Researcher: The target is a transposase, possibly a single domain of it: MRQNQAETRRQQNVAKRSMTKEAKQLAGLIAGLRESLEEIHKERAGTKLSGAEMGLLDERRNNLLLTIAALNDRLSAVQGLINLGRPHIIRVH

The starting nanobody, numbered sequentially along its chain, is: QVQLVESGGGSVQAGGSLRLSCAASGSIFFIKEMGWYRQAPGKQRELVAAIFSLGGTSYADFVKGRFTISRDNAKNTVYLQMNSLKPEDTAVYYCKARLFTDSGLGKLYDYWGQGTQVTVSS

Predicted starting complex, target first:
Amino acid sequence: MRQNQAETRRQQNVAKRSMTKEAKQLAGLIAGLRESLEEIHKERAGTKLSGAEMGLLDERRNNLLLTIAALNDRLSAVQGLINLGRPHIIRVH
Amino acid sequence: QVQLVESGGGSVQAGGSLRLSCAASGSIFFIKEMGWYRQAPGKQRELVAAIFSLGGTSYADFVKGRFTISRDNAKNTVYLQMNSLKPEDTAVYYCKARLFTDSGLGKLYDYWGQGTQVTVSS
């Protein structure tokens, strides 16, 4: 009984630390993608872009926005799970 | 830490076909974008085609439906199927990837291959 309670508490502490690290990783990914969005804004404001180059930037922007939205949803979910001590595996799209 | 290796280049007659491959290897966490650029002697490097992690694609106007980009996510490999080749398609073709590395989470890096020659004779 006492050893089972100690092992459960240890497992919960390991899970909480793992999810806290995961939340930091998700926040870092989101920040990096937002930086890339700012880069796209600057490039589109520049001159001498071909239609193909603008099309590339538009697809890149849409891809980043969709990924950021998905990561924000997962970050919110991971933060909710931290109080439960349960690990959550990152999936990036 | 990340390497891109192109293959499939070569010489063909006008109207012919080639299939380029680019395999990414190394400490890759997640690839956001892969694509092909080309550079003929004395000209600037230009976009040919790109494919994104969620399936979107972008093609240069000169492609006009002749080239198709695709990928195999399990192999971290992108392909360029080139049909109806013309002498003006002669160039070095470069693979490009934009990705997160295992050690660089939170930072998106650009990597280039060394290039593969495509020569189209009339």

Modeller: All structures and changes in binding here are computed predictions, with nothing measured at the bench.

Researcher: The first trial is F30Y with F52D. The binder's Phe30 rests on the target's Val92 and His93, and its Phe52 on target Leu56, Glu59, Arg60 and Asn63. Does that help, hurt or do nothing?

Modeller: It hurts predicted binding badly, and no reliable pose emerges. Aspartate probably suits the site poorly, replacing a broad ring with a negative charge near target Glu59, though F30Y may contribute.

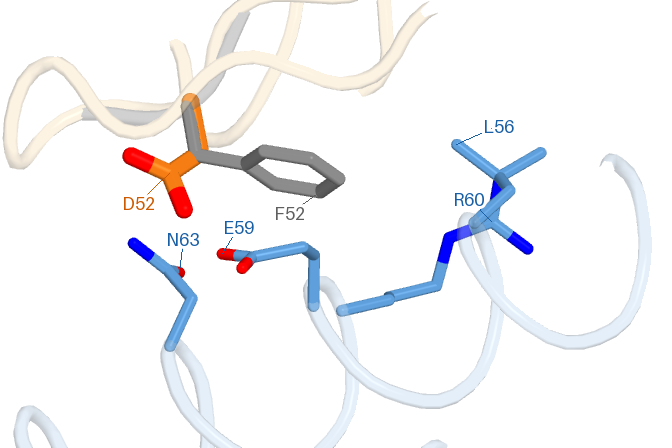
F52D overlaid on the parent's pose, with the old side chain gray, the new one orange, and target Leu56, Glu59, Arg60 and Asn63 blue. Dashes in these pictures mark polar contacts in a single prediction; the description keeps to bonds found in a majority of the models.

Researcher: In CDR3, Leu105 touches target Gln25, while Gly106 grazes target Gly28, Leu29 and Gly32. Keep or toss L105I with G106S?

Modeller: Toss; predicted binding is far worse, with no settled pose. Isoleucine branches nearer the backbone and serine is less flexible than glycine, so either could distort the loop.

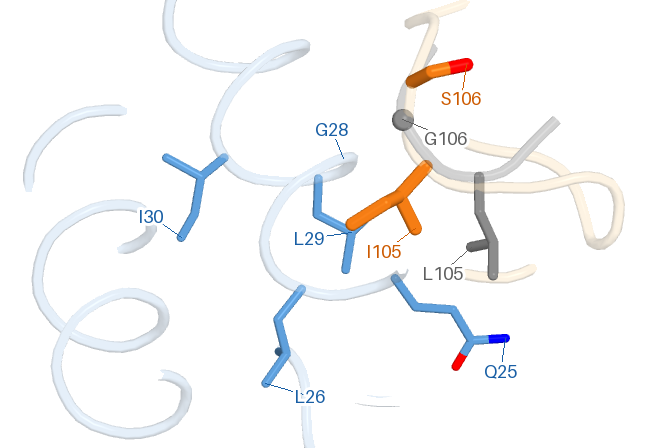
G106S and L105I overlaid on the parent's pose, near target Gln25, Gly28 and Leu29.

Researcher: What follows from F30S, F52I and R98G? Besides those two phenylalanines, this replaces CDR3's Arg98, which lies against target Arg60 despite their like charges.

Modeller: Probably much weaker engagement, and the placement is uncertain. Losing both rings may outweigh any relief from repulsion.

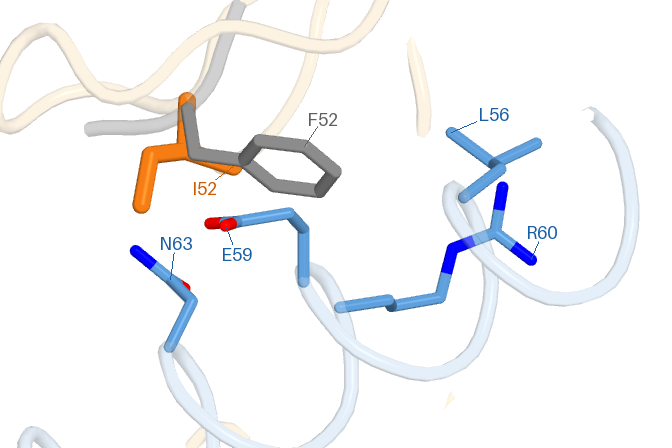
F52I overlaid on the parent's pose, near target Leu56, Glu59, Arg60 and Asn63.

Researcher: Rate S58Q with G106V. CDR2's Ser58 touches target Leu56 and hydrogen-bonds to its backbone; Gly106 skims the target helix.

Modeller: It hurts severely in the prediction, leaving no dependable pose. Valine might crowd that helix, or glutamine might forfeit serine's bond.

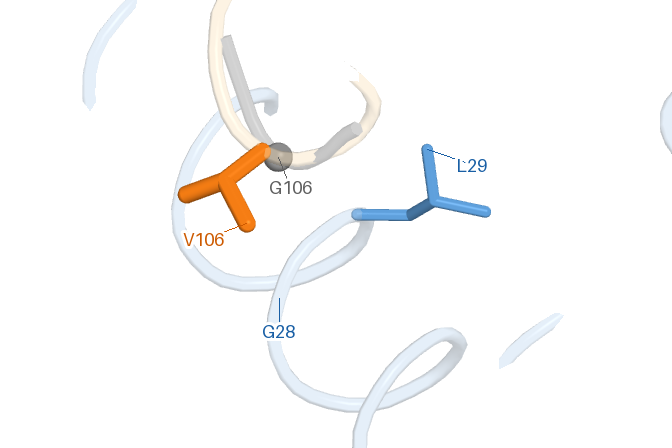
G106V overlaid on the parent's pose, near target Gly28 and Leu29.

Researcher: At the same positions, do we keep S58R with G106K?

Modeller: Toss them; modelled binding falls steeply and the complex is poorly defined. Both add long, charged side chains beside largely nonpolar patches, a plausible mismatch.

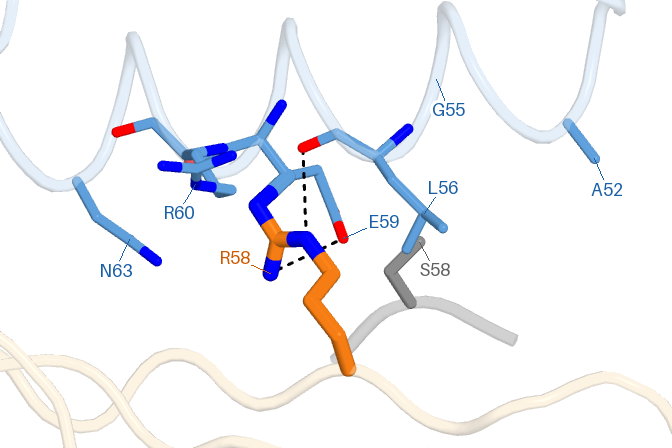
S58R near target Gly55, Leu56 and Glu59.

Researcher: Predict the effect of E33F, F52Y and R98Y. All three old residues meet target Arg60, CDR1's Glu33 through a salt bridge.

Modeller: Probably far weaker engagement, without a trustworthy pose. Phenylalanine cannot form that salt bridge, and the added bulk may crowd the arginine.

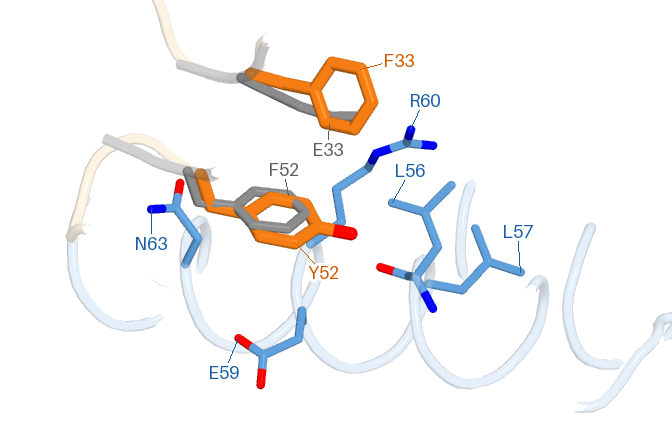
F52Y and E33F overlaid on the parent's pose, near target Leu56, Glu59 and Arg60.

Researcher: How does F30L with F52Y rate? Phe30 sits on the target's tail, and Phe52 on the helix bearing target Arg60.

Modeller: It hurts predicted binding heavily, with no clear placement. These mild changes suggest that at least one site needs phenylalanine's particular shape.

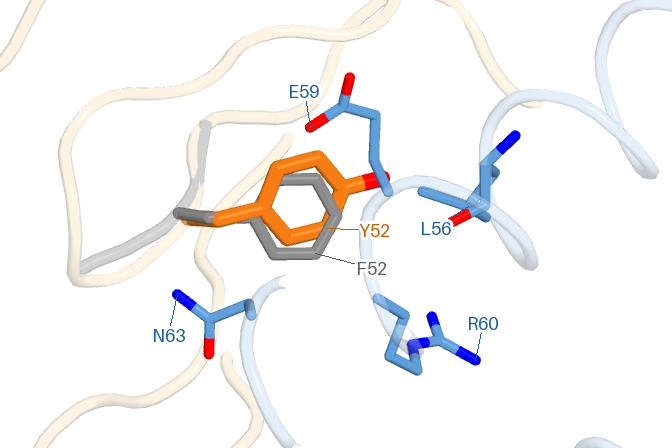
F52Y overlaid on the parent's pose, near target Leu56, Glu59, Arg60 and Asn63.

Researcher: Keep or toss R98L, G106S and Y109Q? Arg98 faces target Arg60, Gly106 makes glancing contact, and Tyr109 has no consistent target partner.

Modeller: Toss; computed binding is much worse and the pose unresolved. Every replacement of Gly106 so far accompanies a loss, hinting that the loop needs glycine, but none is tested alone.

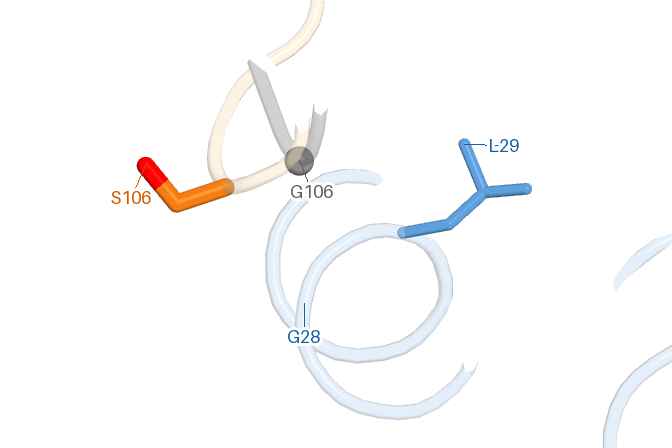
G106S near target Gly28 and Leu29.

Researcher: What about E33D, S53K and L105W? Glu33 pairs with target Arg60, and Leu105 touches target Gln25. CDR2's Ser53 hydrogen-bonds to target Asn63 and the backbone of target His93.

Modeller: Engagement is probably far weaker, and no convincing pose appears. Aspartate may fall short of the arginine, while lysine and tryptophan need more room than their predecessors.

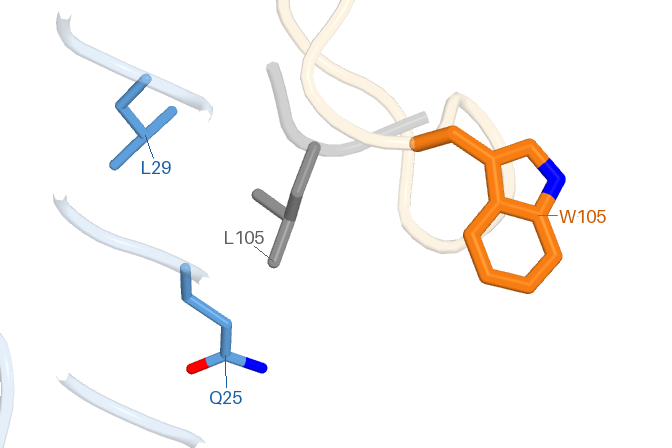
L105W overlaid on the parent's pose, near target Gln25 and Leu29.

Researcher: Rate S53E, G56R and F100I. Besides Ser53's hydrogen bonds, these involve Gly56, which brushes target Glu59, and CDR3's Phe100, which lies on target Leu29 and Leu33.

Modeller: They hurt greatly in the model, which finds no firm pose. Burying new charges in CDR2 could be costly, but the cause is unclear.

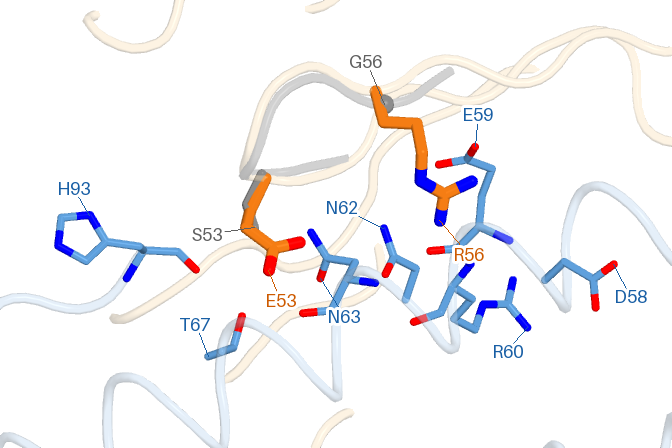
S53E and G56R overlaid on the parent's pose, near target Glu59, Asn63 and His93.

Researcher: Are F52L, S53T and L54I worth keeping? Phe52 and Ser53 both meet target Asn63, and Leu54 contacts target Leu66 and His93.

Modeller: No; predicted binding worsens, though less drastically, and the pose remains uncertain. Similar chemistry may not suffice when three adjacent side chains change shape.

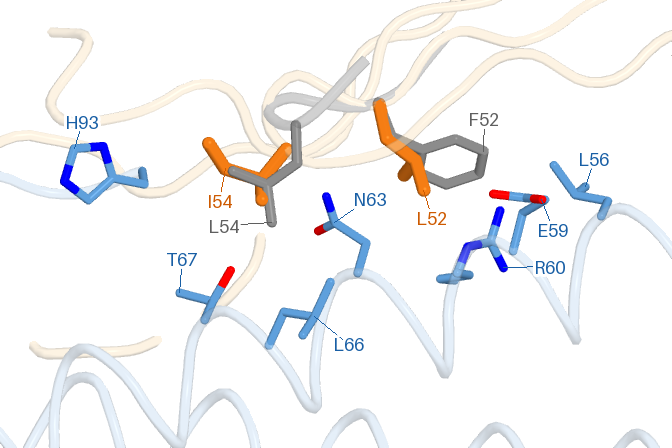
F52L and L54I overlaid on the parent's pose, near target Arg60, Asn63 and Leu66.

Researcher: Predict the consequence of Y59N with L105I. The binder's Tyr59 just reaches target Ala52, and Leu105 leans on target Gln25.

Modeller: Probably weaker engagement, with no assured pose. These modest contacts do not explain the loss well.

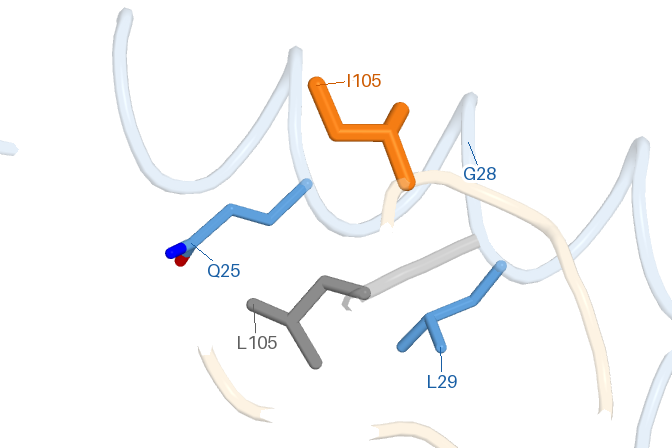
L105I near target Gln25, Gly28 and Leu29.

Researcher: Does E33D with F100I help or hurt? Glu33 holds target Arg60, while Phe100 covers target Leu29 and Leu33.

Modeller: It hurts modelled binding sharply and leaves the placement in doubt. The shorter acid may weaken the salt bridge, although F100I could also matter.

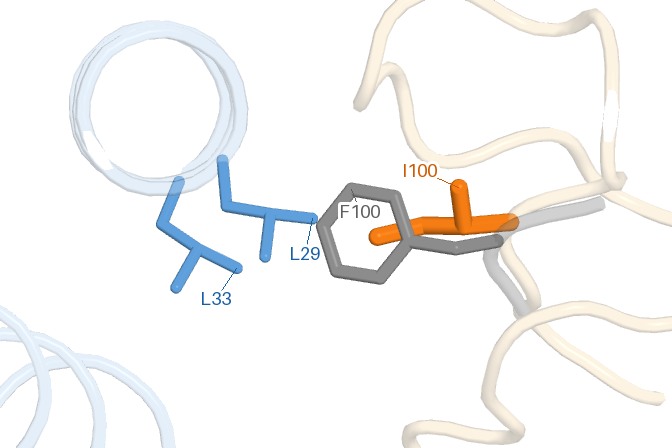
F100I overlaid on the parent's pose, near target Leu29 and Leu33.

Researcher: Keep or toss S53Y with S58F? These serines hydrogen-bond to the target, Ser53 at Asn63 and His93, and Ser58 at Leu56.

Modeller: Keep; predicted binding improves greatly, making this the parent. Tyr53 settles on target Thr67, and Phe58 spreads over target Gly55, Leu56 and Glu59. The binder's Phe30 gains target Leu29, Leu33 and Thr67, while its Lys32 loses hydrogen bonds to target Asn63 and Thr67.

Broader packing apparently outweighs the lost bonds. A glycine leaves room on a helix surface for a flat ring, which may suit Phe58, but the two substitutions cannot be credited separately.

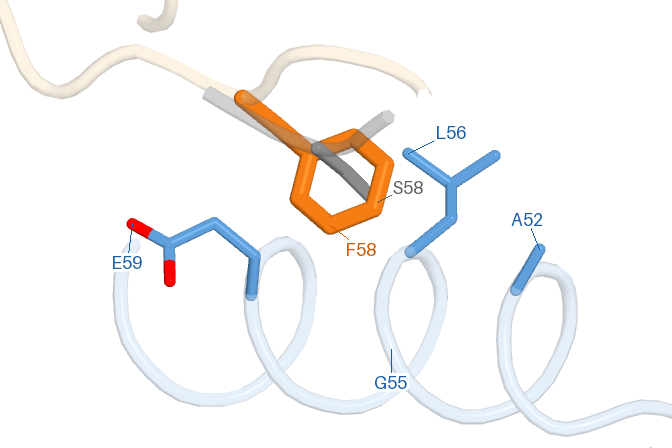
S58F near target Ala52, Gly55, Leu56 and Glu59.

Researcher: What do you expect from Y53N, G56S and L105D? In this parent, Tyr53 rests on target Thr67, Gly56 grazes target Asn63, and Leu105 touches target Gln25 and Leu29.

Modeller: Probably much weaker engagement. Asn53 makes only faint contact, Asp105 has no stable partner, and Phe30 leaves target Leu33 and Leu71. Ser56 hydrogen-bonds to target Glu59 and Lys32 regains its bond to target Asn63, but these seem poor compensation for the lost packing.

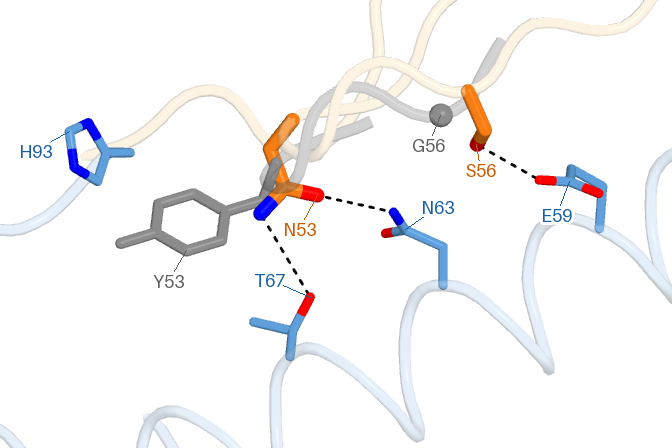
Y53N and G56S near target Glu59, Asn63, Thr67 and His93.

Researcher: Rate F29I with L108F. CDR1's Phe29 now lies on target Gln25 and Leu29, while CDR3's Leu108 scarcely reaches target Ser36.

Modeller: It helps predicted binding and becomes the parent. Ile29 retains the same partners, and Phe108 covers target Gly32 and Leu33, perhaps another ring fitting over a glycine.

Neighbours shift too: Lys32 hydrogen-bonds to target Ser36, Lys107 meets target Glu35, and Glu33 packs against target Arg60. Phe30, Lys32 and Phe100 lose contact with target Leu33, Leu64 and Gly32 respectively. Neither substitution is isolated.

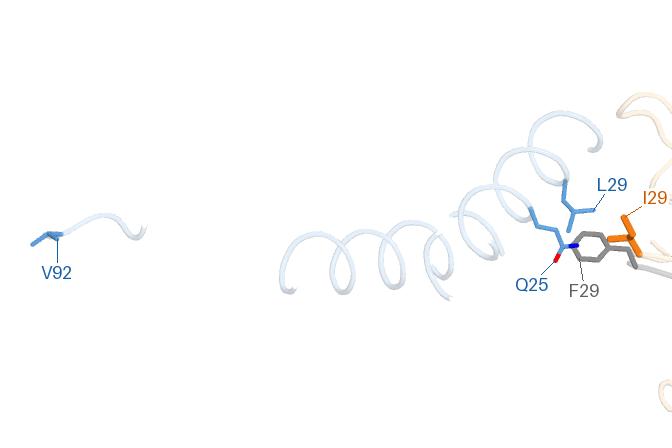
F29I near target Gln25, Leu29 and Val92.

Researcher: Keep or toss F58W with F100D? Phe58 spans target Gly55, Leu56 and Glu59, and Phe100 now rests only on target Leu29.

Modeller: Either; predicted binding barely changes, so the parent stays. Trp58 holds target Leu56 and Glu59, and Asp100 still touches target Leu29. Around target Arg60, Glu33's packing and framework Tyr37's hydrogen bond go, but so does Lys96's unfavorable proximity. Position 100 seems not to need a ring in this parent.

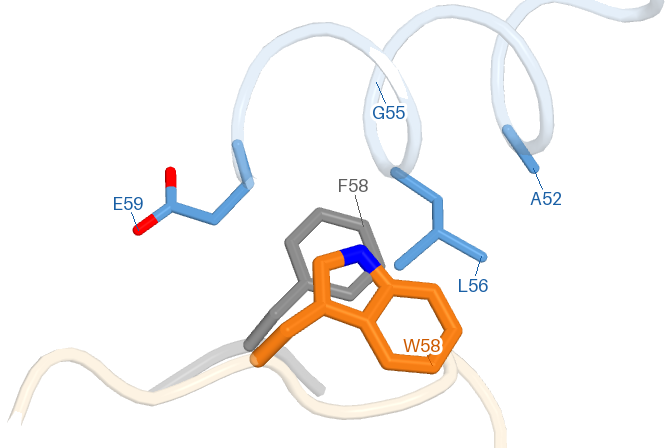
F58W near target Gly55, Leu56 and Glu59.

Researcher: Starting from those same contacts, what would F58Y with F100V do?

Modeller: Probably little to engagement, and the parent is retained. Tyr58 preserves the packing and hydrogen-bonds to target Ala52's backbone. Val100 stays on target Leu29, while Lys107 leaves target Glu35. The ring at 58 appears to matter more than an added hydroxyl.

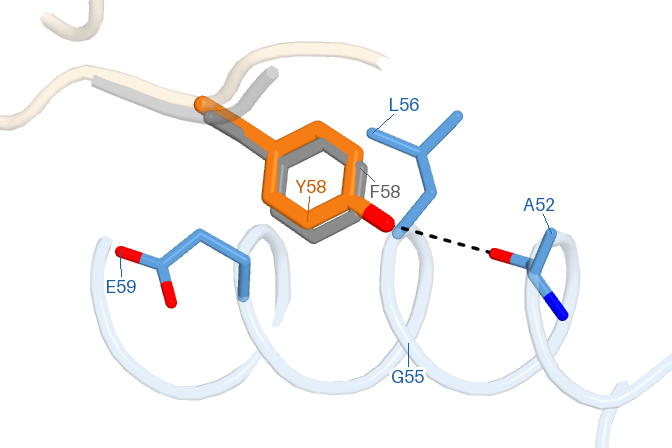
F58Y near target Ala52, Gly55, Leu56 and Glu59.

Researcher: Rate L54T, G56N and R98D. Leu54 contacts target Leu66, Gly56 brushes target Asn63, and Arg98 sits close to target Arg60.

Modeller: They help predicted binding and are carried forward. Thr54 and Asn56 both hydrogen-bond to target Asn63, with Thr54 also packing against it and target Leu66. Lys32 trades its bond to target Ser36 for contact with target Leu64.

Asp98 has no steady partner, so any benefit there probably comes from removing repulsion. Earlier combinations that removed Arg98 fared badly, and the credit here belongs to the set.

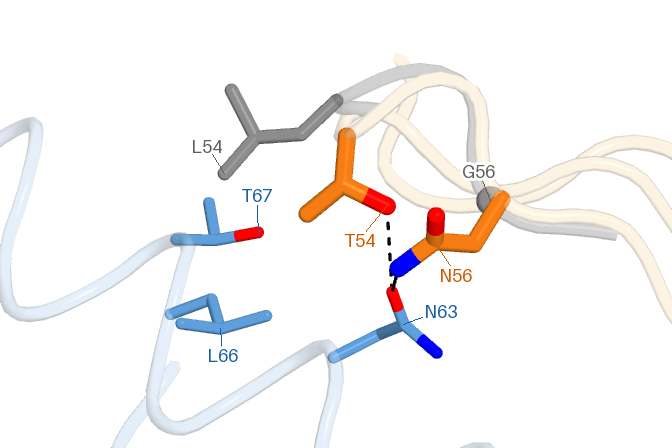
L54T and G56N near target Asn63, Leu66 and Thr67.

Researcher: Which design is best overall?

Modeller: That last one, combining F29I, S53Y, L54T, G56N, S58F, R98D and L108F. It has a confidently modelled interface and far better predicted binding than the start: QVQLVESGGGSVQAGGSLRLSCAASGSIIFIKEMGWYRQAPGKQRELVAAIFYTGNTFYADFVKGRFTISRDNAKNTVYLQMNSLKPEDTAVYYCKADLFTDSGLGKFYDYWGQGTQVTVSS

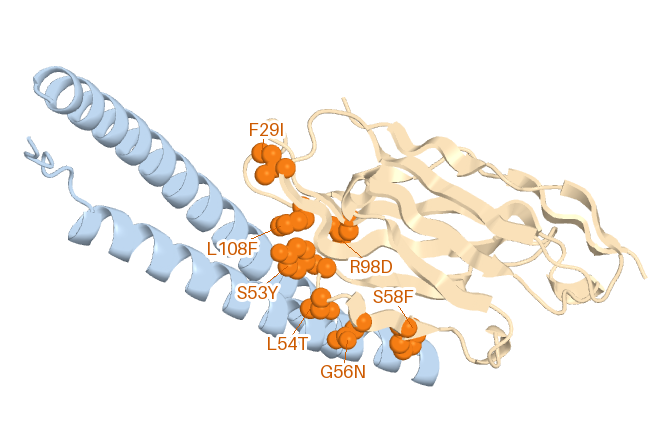
The final complex, with the target pale blue, the binder pale orange and side chains differing from the start as orange spheres.

Researcher: So what does this target want from a binder?

Modeller: The predictions favor broad packing across its helices: an aromatic ring at binder position 58 over target Gly55 and Leu56, Tyr53 on target Thr67, and Phe108 on target Gly32 and Leu33. They favor retaining Phe52 beside target Arg60 and Asn63, with Ile29 and Phe30 against target Leu29 and framework Leu47 against target Leu56.

The preferred polar contacts are specific: Glu33 and Tyr37 for target Arg60, and small, neutral hydrogen-bonding side chains at 54 and 56 for target Asn63. Position 100 looks tolerant once the surrounding packing is established.

The predictions argue against replacing Phe30, Glu33, Phe52, Leu105 or Gly106, putting charges at 53 or 58, and perhaps keeping a positive charge at 98. Since every trial combines substitutions, each single-position preference remains an inference.